User: What is the target, and where is its site? Here are the sequences.

Target: MVYQILDKSWRDRNLQWEPYSCDGRKQVEIFWLYDDRANGVGPCAALLRYTPGAFVPTHLHVGTELILVLEGELTNDSGCHSAGTLEICPAGSAHSLSSTQGCVFLVIWEQPVQLLSEPI

Starting nanobody: QVQLVESGGGLVQAGGSLRLSCAASGFTSDILAMAWYRQAPGKEREWVAAILIKGNETKYADSVKGRFTISRDNAKNTVYLQMNSLKPEDTAVYYCYVLNKNKYWGQGTQVTVSA

This is the structural model for those sequences.
């Protein structure tokens, strides 16, 4: 399957966003690219859409997480990052994520994350 | 064989303190993070505190920040949770969590805080 993820018109025509609220996520939507997990272990990848005011609480990276910002701005513990920014989150690191104005980004998880923040 | 042994739980009056310990043994790869979670009756397990090994960085849930301190002893592979100014809402089973390439959970230690 070939995805033209840098082309906004392509994304608008071809993506069907679903709500994604697990791990304490608020105002987050997902489009799955692949999900090769078995028994809660293994890699997956998606496009995520944060609507304005979205927030994801602090989580631990069990495996490496790769984030590429495609549209808007994504805020993490080191600042605010615009489209074209690539972040590599090594295993054993942790961050929280938010977006005041909203954003779209590619995420690749080597492993599912572990929530460190309090669930409500 | 991996083992996590929690200790230090018990009964304490509100305003009191307890120190939890978790001794980790049998790990063959580097520990990446150690944490404490808790579960009160009828509630979901919730995160309390974590220590990220590489940077020796600590993180806390908002409900315990300023009252609880996580620390570790690298020589013994032991993680501690110093719990001060305890409240009845801190009553729960406290679980040790250790991450290397796999996730490991302790069996839990009961903390009960009386009014």
């Amino acid at each position: 399957m070939v995805y033209q993820i840098l082309d906004k018109s392509w994304r608008d025509r071809n993506l069907q966003w679903e709500p994604y609220s697990c791990d304490g996520r608020k105002q987050v939507e997902i489009f799955w690219l692949y999900d090769d997990r078995a028994n809660g272990v293994g890699p997956c990848a998606a496009l995520l859409r944060y609507t304005p005011g979205a927030f994801v609480p602090t989580h631990l990276h069990v495996g490496t997480e790769l984030i590429l910002v495609l549209e808007g701005e994504l805020t993490n513990d080191s600042g605010c990052h615009s489209a074209g920014t690539l972040e590599i989150c090594p295993a054993g690191s942790a961050h929280s994520l938010s977006s005041t104005q909203g954003c779209v980004f590619l995420v690749i998880w080597e492993q599912p994350v572990q929530l460190l923040s309090e669930p409500i | 064989q991996v083992q996590l042994v929690e200790s230090g739980g018990g009964l304490v009056q509100a305003g009191g303190s307890l120190r939890l310990s978790c001794a980790a043994s049998g790990f063959t790869s580097d520990i990446l993070a150690m944490a404490w979670y808790r579960q009160a009756p009828g509630k979901e397990r919730e995160w309390v505190a974590a220590i990220l090994i590489k940077g020796n960085e600590t993180k806390y849930a908002d409900s315990v920040k300023g009252r609880f301190t996580i620390s570790r002893d690298n020589a013994k592979n032991t993680v501690y949770l110093q719990m001060n100014s305890l409240k009845p809402e801190d009553t729960a089973v406290y679980y040790c969590y250790v991450l290397n390439k796999n996730k490991y959970w302790g069996q839990g230690t009961q903390v009960t805080v009386s009014a």

Model: The target is a cupin domain-containing protein from Pseudomonadota, possibly just one domain of it. The site combines strand residues, including L60, G92 to A94 and Q114 to L116, with loop residues such as G40, V41, V62, A91, Q111 and E118. Numbering runs sequentially along each chain and follows no antibody scheme. All structures and effects on binding here are a prediction model's estimates, not measurements.

User: Trial 1 makes three swaps in the nanobody: L to F at position 32, A to V at 33 and Y to E at 97. What happens?

Model: The variant ranks worse than the start, which remains the current lead. It enlarges two CDR1 side chains and puts an acid in place of a CDR3 aromatic ring. Neither design is placed reliably on the target, so contacts cannot explain the difference.

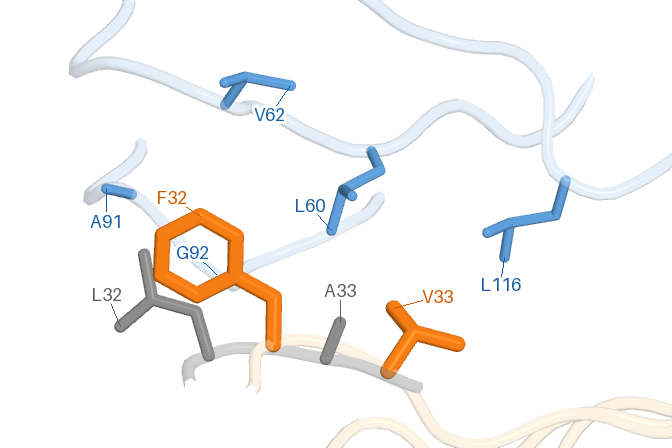
L to F at 32 and A to V at 33 near target L60, A91 and G92, with old side chains gray, new ones orange and target residues blue. Dashes in these pictures mark polar contacts in a single prediction; the text goes by what most predictions agree on, which may be fewer bonds.

User: What about trial 2, L to F at position 32 alone?

Model: It is also inferior by the score. The bulkier, aromatic side chain is unhelpful even by itself, and the binding position stays uncertain.

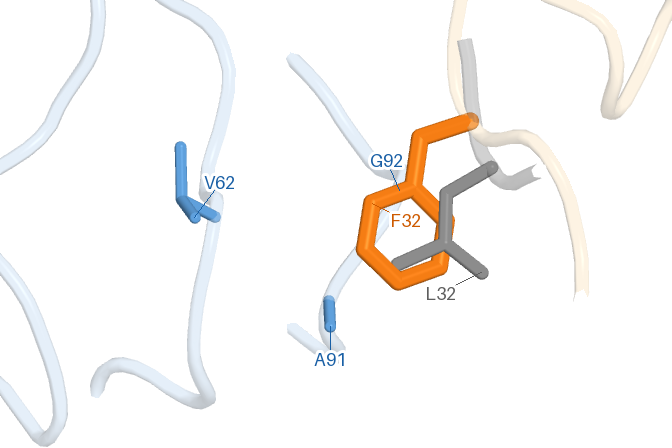
L to F at 32, with target V62, A91 and G92.

User: And L to S at position 32, in trial 3?

Model: Predicted binding is reduced. A small polar residue fails to improve on leucine, just as the large one does, and there is still no dependable interface to show why.

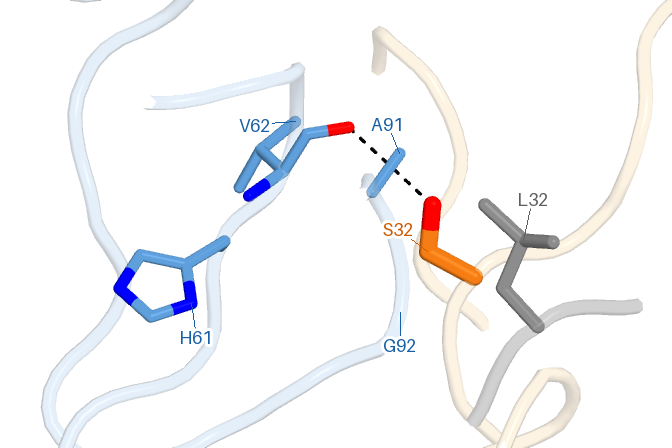
L to S at 32, with target H61, V62, A91 and G92.

User: Trial 4 combines L to I at position 32, A to L at 33 and A to T at 50.

Model: This variant is less likely to bind, by the model. It adds bulk in CDR1 and CDR2 without settling on the target, and the three effects cannot be separated.

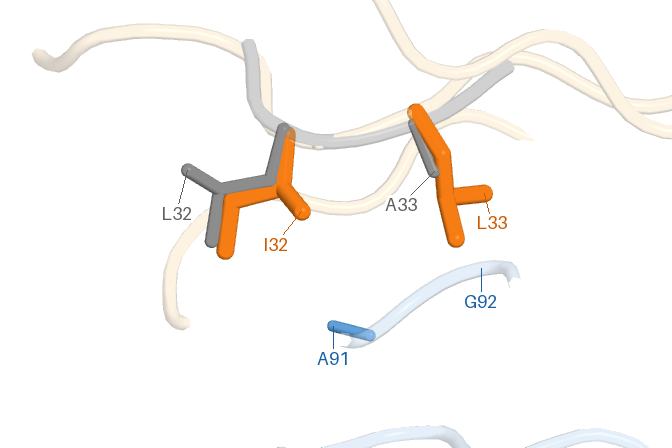
L to I at 32 and A to L at 33, designs superimposed, with target A91 and G92.

User: How does trial 5 fare, with K to E at position 54?

Model: It ranks worse. The swap turns a positive charge in CDR2 negative, but with the docking unresolved, no target residue can be blamed.

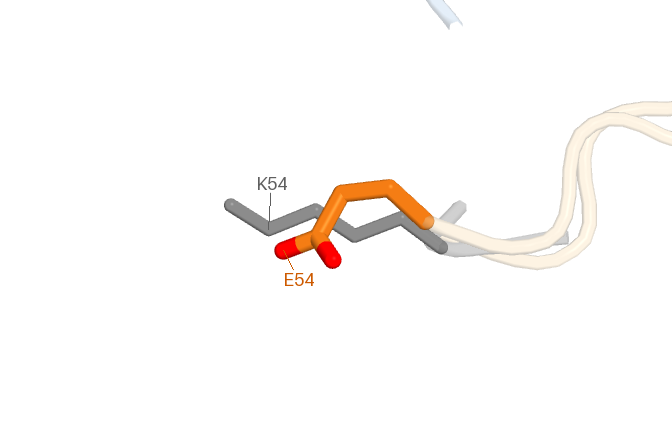
K to E at 54, with no target residue near enough to draw.

User: Trial 6 has L to G at position 32, L to V at 52 and K to I at 59.

Model: Predicted affinity decreases. Two leucines shrink or lose their side chains, and a lysine becomes hydrophobic. The model still cannot place the nanobody with confidence.

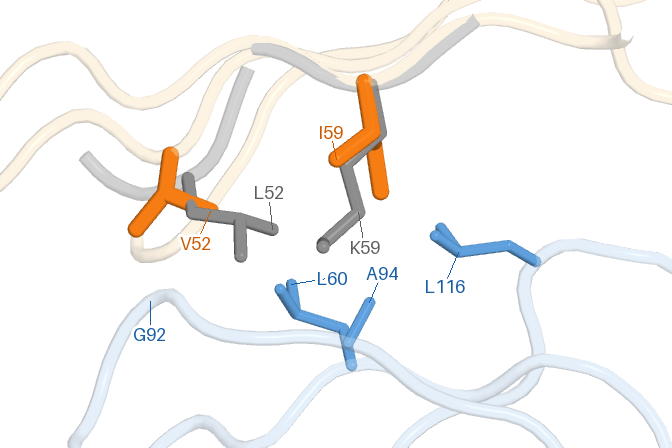
K to I at 59 and L to V at 52, designs superimposed, with target L60, G92, A94 and L116.

User: What comes of trial 7, with D to P at position 30, K to E at 54 and N to G at 56?

Model: It is inferior by the score. Proline tends to stiffen a loop and glycine to loosen one, but adding them in CDR1 and CDR2 does not rescue the charge reversal. No clear binding mode emerges.

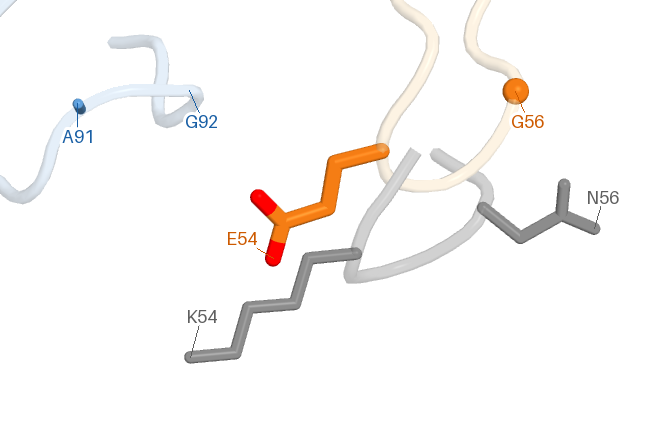
K to E at 54 and N to G at 56, with target A91 and G92.

User: Trial 8 takes A to V at position 50, Y to V at 97 and L to G at 99.

Model: It ranks worse, so the start is still the current lead. CDR3 gives up much of its hydrophobic surface, though without a trustworthy complex that is only a possible cause.

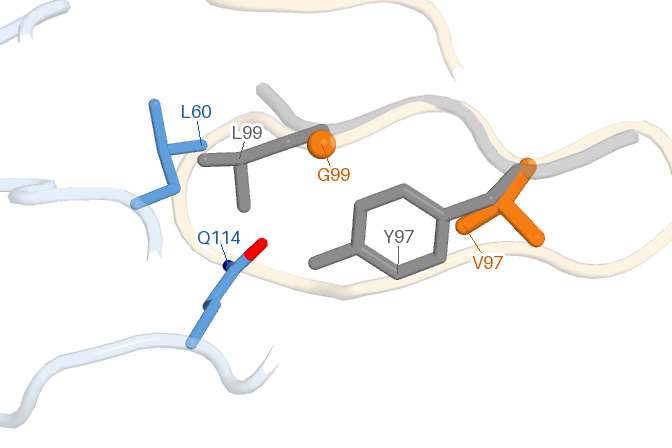
L to G at 99 and Y to V at 97, designs superimposed, with target L60 and Q114.

User: Trial 9 takes G to E at position 55, K to G at 101 and K to Y at 103.

Model: Predicted binding is improved, and all three swaps enter the current lead. The nanobody now has a definite position on the target. E55 in CDR2 rests against target S93. In CDR3, Y103 grazes target V41 and V62, while G101 has no consistent partner. A tyrosine ring plausibly suits those valines better than a charged lysine does, but this trial cannot credit any one swap.

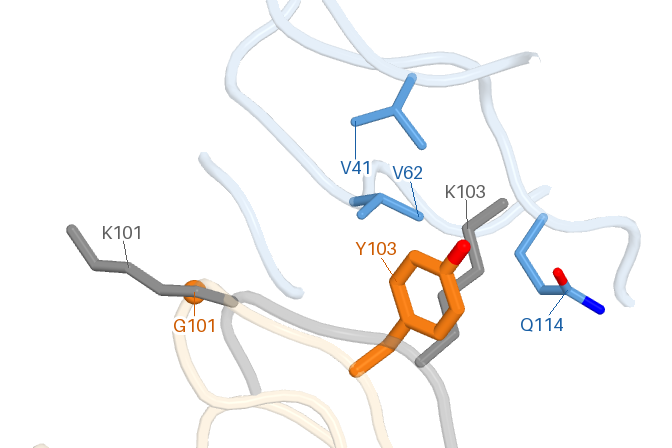
K to Y at 103 and K to G at 101, with target V41, V62 and Q114.

User: What does K to I at position 54 do in trial 10?

Model: The variant is superior by the score and becomes the current lead. The lysine in CDR2 makes no lasting contact, whereas isoleucine brushes target A91 and G92. Those small, uncharged residues probably favor a nonpolar neighbor, which also fits the poor showing of glutamate here in the starting design.

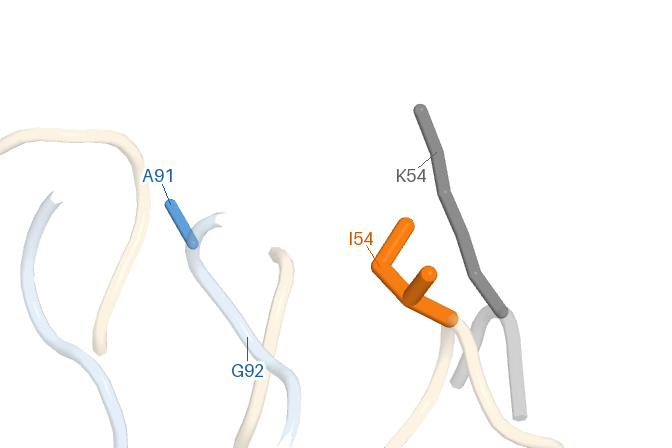
K to I at 54, with target A91 and G92.

User: Trial 11 is L to I at position 32.

Model: Predicted binding is essentially unchanged, and the current lead keeps its leucine. L32 lies against target A91, and isoleucine reaches target G92 as well. The two side chains match in size and hydrophobicity, and the added contact brings no clear benefit.

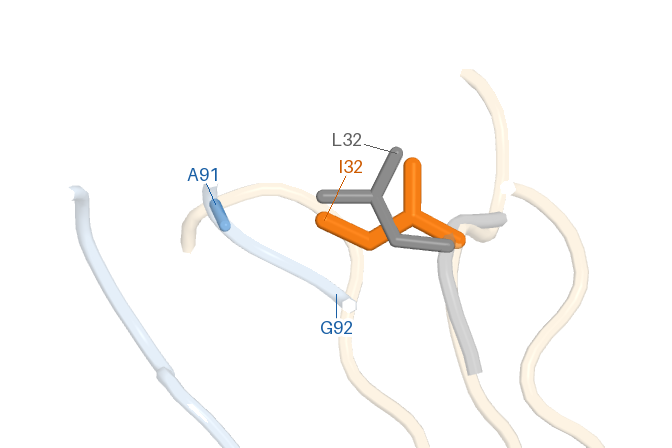
L to I at 32, with target A91 and G92.

User: Trial 12 pairs L to I at position 32 with A to E at 33 and L to E at 52.

Model: It ranks far worse, and the model loses its confident placement. In the current lead, A33 sits against target L60, and L52 lightly touches target L60, G92, A94 and L116. Since isoleucine at 32 is tolerated alone, suspicion falls on one or both glutamates. Burying a charge against this nonpolar patch would probably be costly.

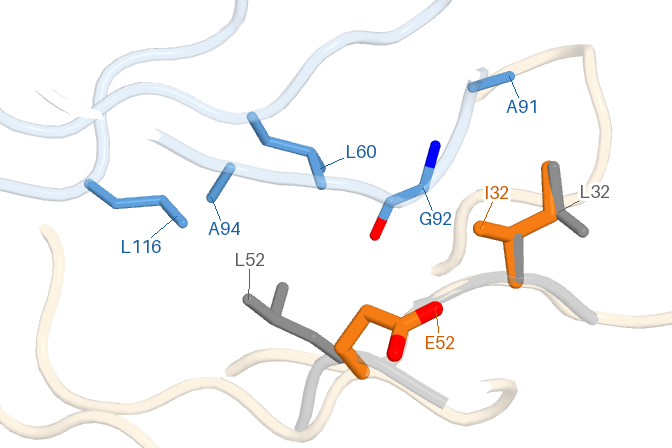
L to I at 32 and L to E at 52, designs superimposed, with target L60, A91, G92, A94 and L116.

User: In trial 13, the swaps are A to S at position 33, E to S at 57 and L to V at 99.

Model: Predicted affinity increases, and the current lead takes all three. S33 keeps alanine's contact with target L60 and adds a hydrogen bond to the backbone of target G92. V99 in CDR3 covers target L60 and V62, as leucine does. Position 57 in CDR2 has no regular partner either way.

Elsewhere, the nanobody's N102 and the backbone of its G101 gain hydrogen bonds to target Q111, while its framework D62 comes near the like charge of target E118. The new bonds may outweigh that repulsion, but no swap is tested alone.

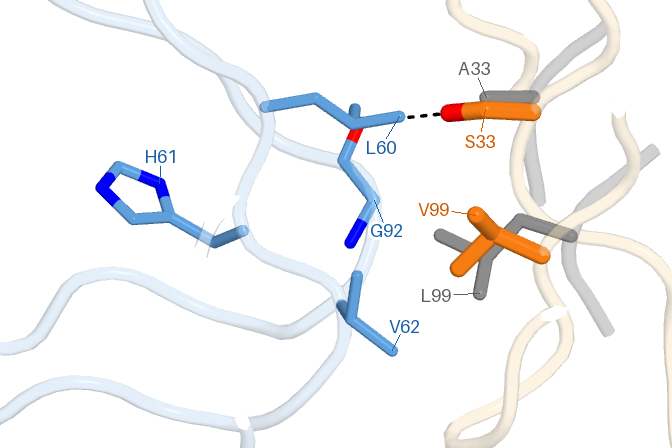
L to V at 99 and A to S at 33, with target L60, H61, V62 and G92.

User: What about Y to S at position 97, trial 14?

Model: Predicted binding is greatly reduced. The tyrosine in CDR3 lies across target L60 and Q114, and serine holds neither. The hydrogen bonds from S33 to target G92, and from G101 and N102 to target Q111, also disappear. New contacts of L32 with target G92 and Y103 with target Q114 do not compensate. The ring seems to support the surrounding interface as well as filling its own space.

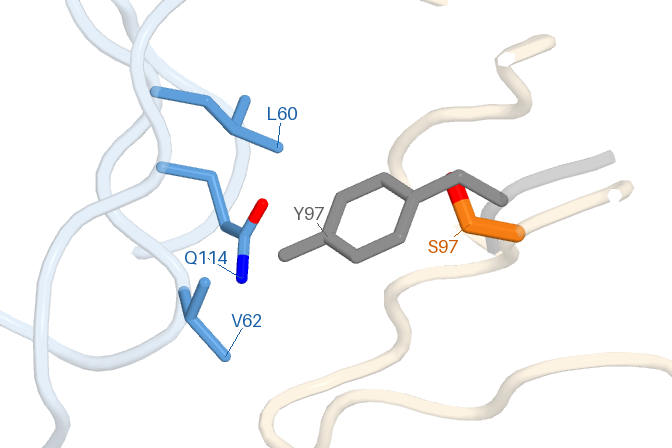
Y to S at 97, with target L60, V62 and Q114.

User: Trial 15 brings L to I at position 52, I to V at 54 and Y to K at 103.

Model: It is far inferior by the score, with no reliable docking left. In the current lead, Y103 nestles against target G40, V41 and V62 and hydrogen bonds to the G40 backbone. I54 rests on target G92 and S93, and L52 skims the nonpolar patch. Exchanging the ring for a flexible, charged lysine is the most drastic change chemically, but the two subtler CDR2 swaps may contribute.

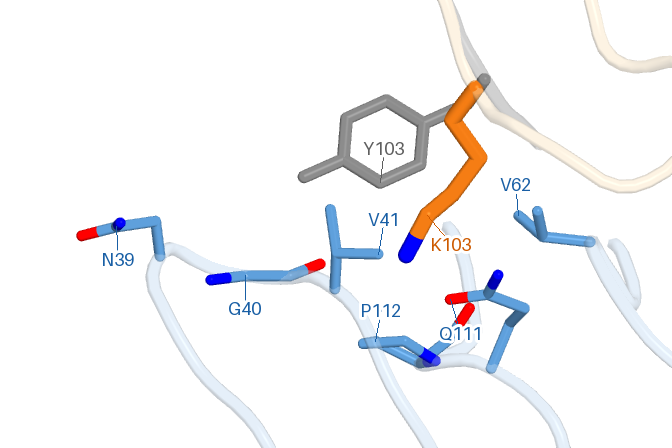
Y to K at 103, designs superimposed, with target G40, V41, V62 and Q111.

User: And G to D at position 101, in trial 16?

Model: The variant is much less likely to bind, by the model, and its position becomes uncertain. G101 bonds to target Q111 through its backbone. Glycine may allow a CDR3 bend or a close approach that a charged side chain hinders, which would also fit the starting design's lysine here.

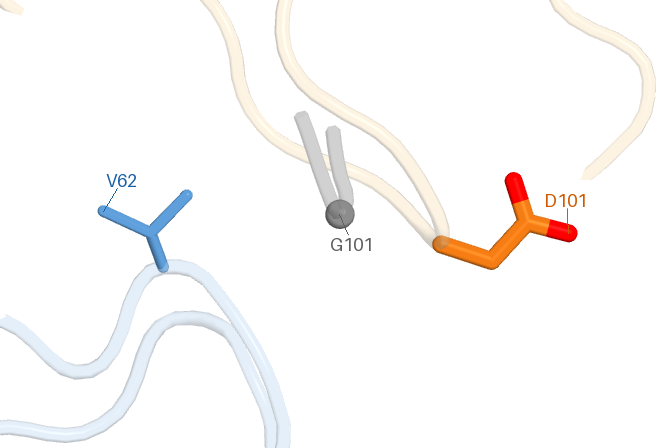
G to D at 101, with target V62.

User: Trial 17 is E to L at position 55.

Model: Predicted affinity decreases sharply, and the complex is no longer well defined. In the current lead, E55 lies against target S93 and hydrogen bonds to the backbone of target A94. Leucine has similar bulk but no polar group, so that bond is probably important. The original glycine has no side chain to make it either.

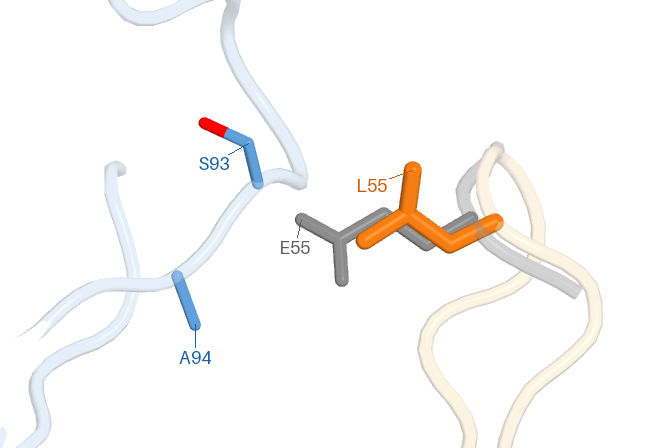
E to L at 55, designs superimposed, with target S93 and A94.

User: Which design is best overall?

Model: The design from trial 13, which also carries the swaps from trials 9 and 10. It ranks far better than the start, and its predicted interface is moderately confident.

Its sequence: QVQLVESGGGLVQAGGSLRLSCAASGFTSDILSMAWYRQAPGKEREWVAAILIIENSTKYADSVKGRFTISRDNAKNTVYLQMNSLKPEDTAVYYCYVVNGNYYWGQGTQVTVSA

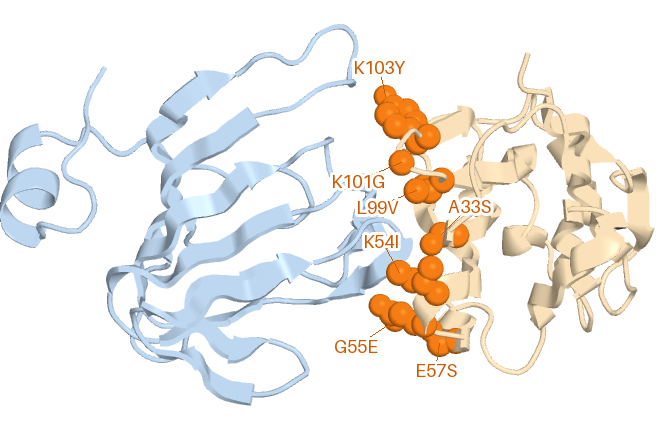
The whole final complex, with the target pale blue, the nanobody pale orange and side chains that differ from the start as orange spheres.

User: So what does this target want from a binder?

Model: The predictions favor nonpolar cover for target L60 and V62, surrounded by hydrogen bonds, several to the target's backbone. Single swaps give the clearest support to an aromatic ring at nanobody position 97, glycine at 101, a hydrogen bond acceptor such as glutamate at 55, and a hydrophobic residue at 54. Leucine and isoleucine serve about equally at 32. Tyrosine at 103, small serine at 33 and valine at 99 fit well, though their evidence comes from combined swaps.

The framework contributes too, although no trial tests these positions. Y37 bonds to target Q114 and the L115 backbone, W47 covers target L116 and S117, and S63 bonds to target E118. The nanobody's E46 and D62 lie near that same acid, a possible source of repulsion.

The predictions argue against shrinking Y97, removing the polar group at 55, or putting charge at 54 or 101. Less directly, they also disfavor acids at 33 and 52, and lysine at 103.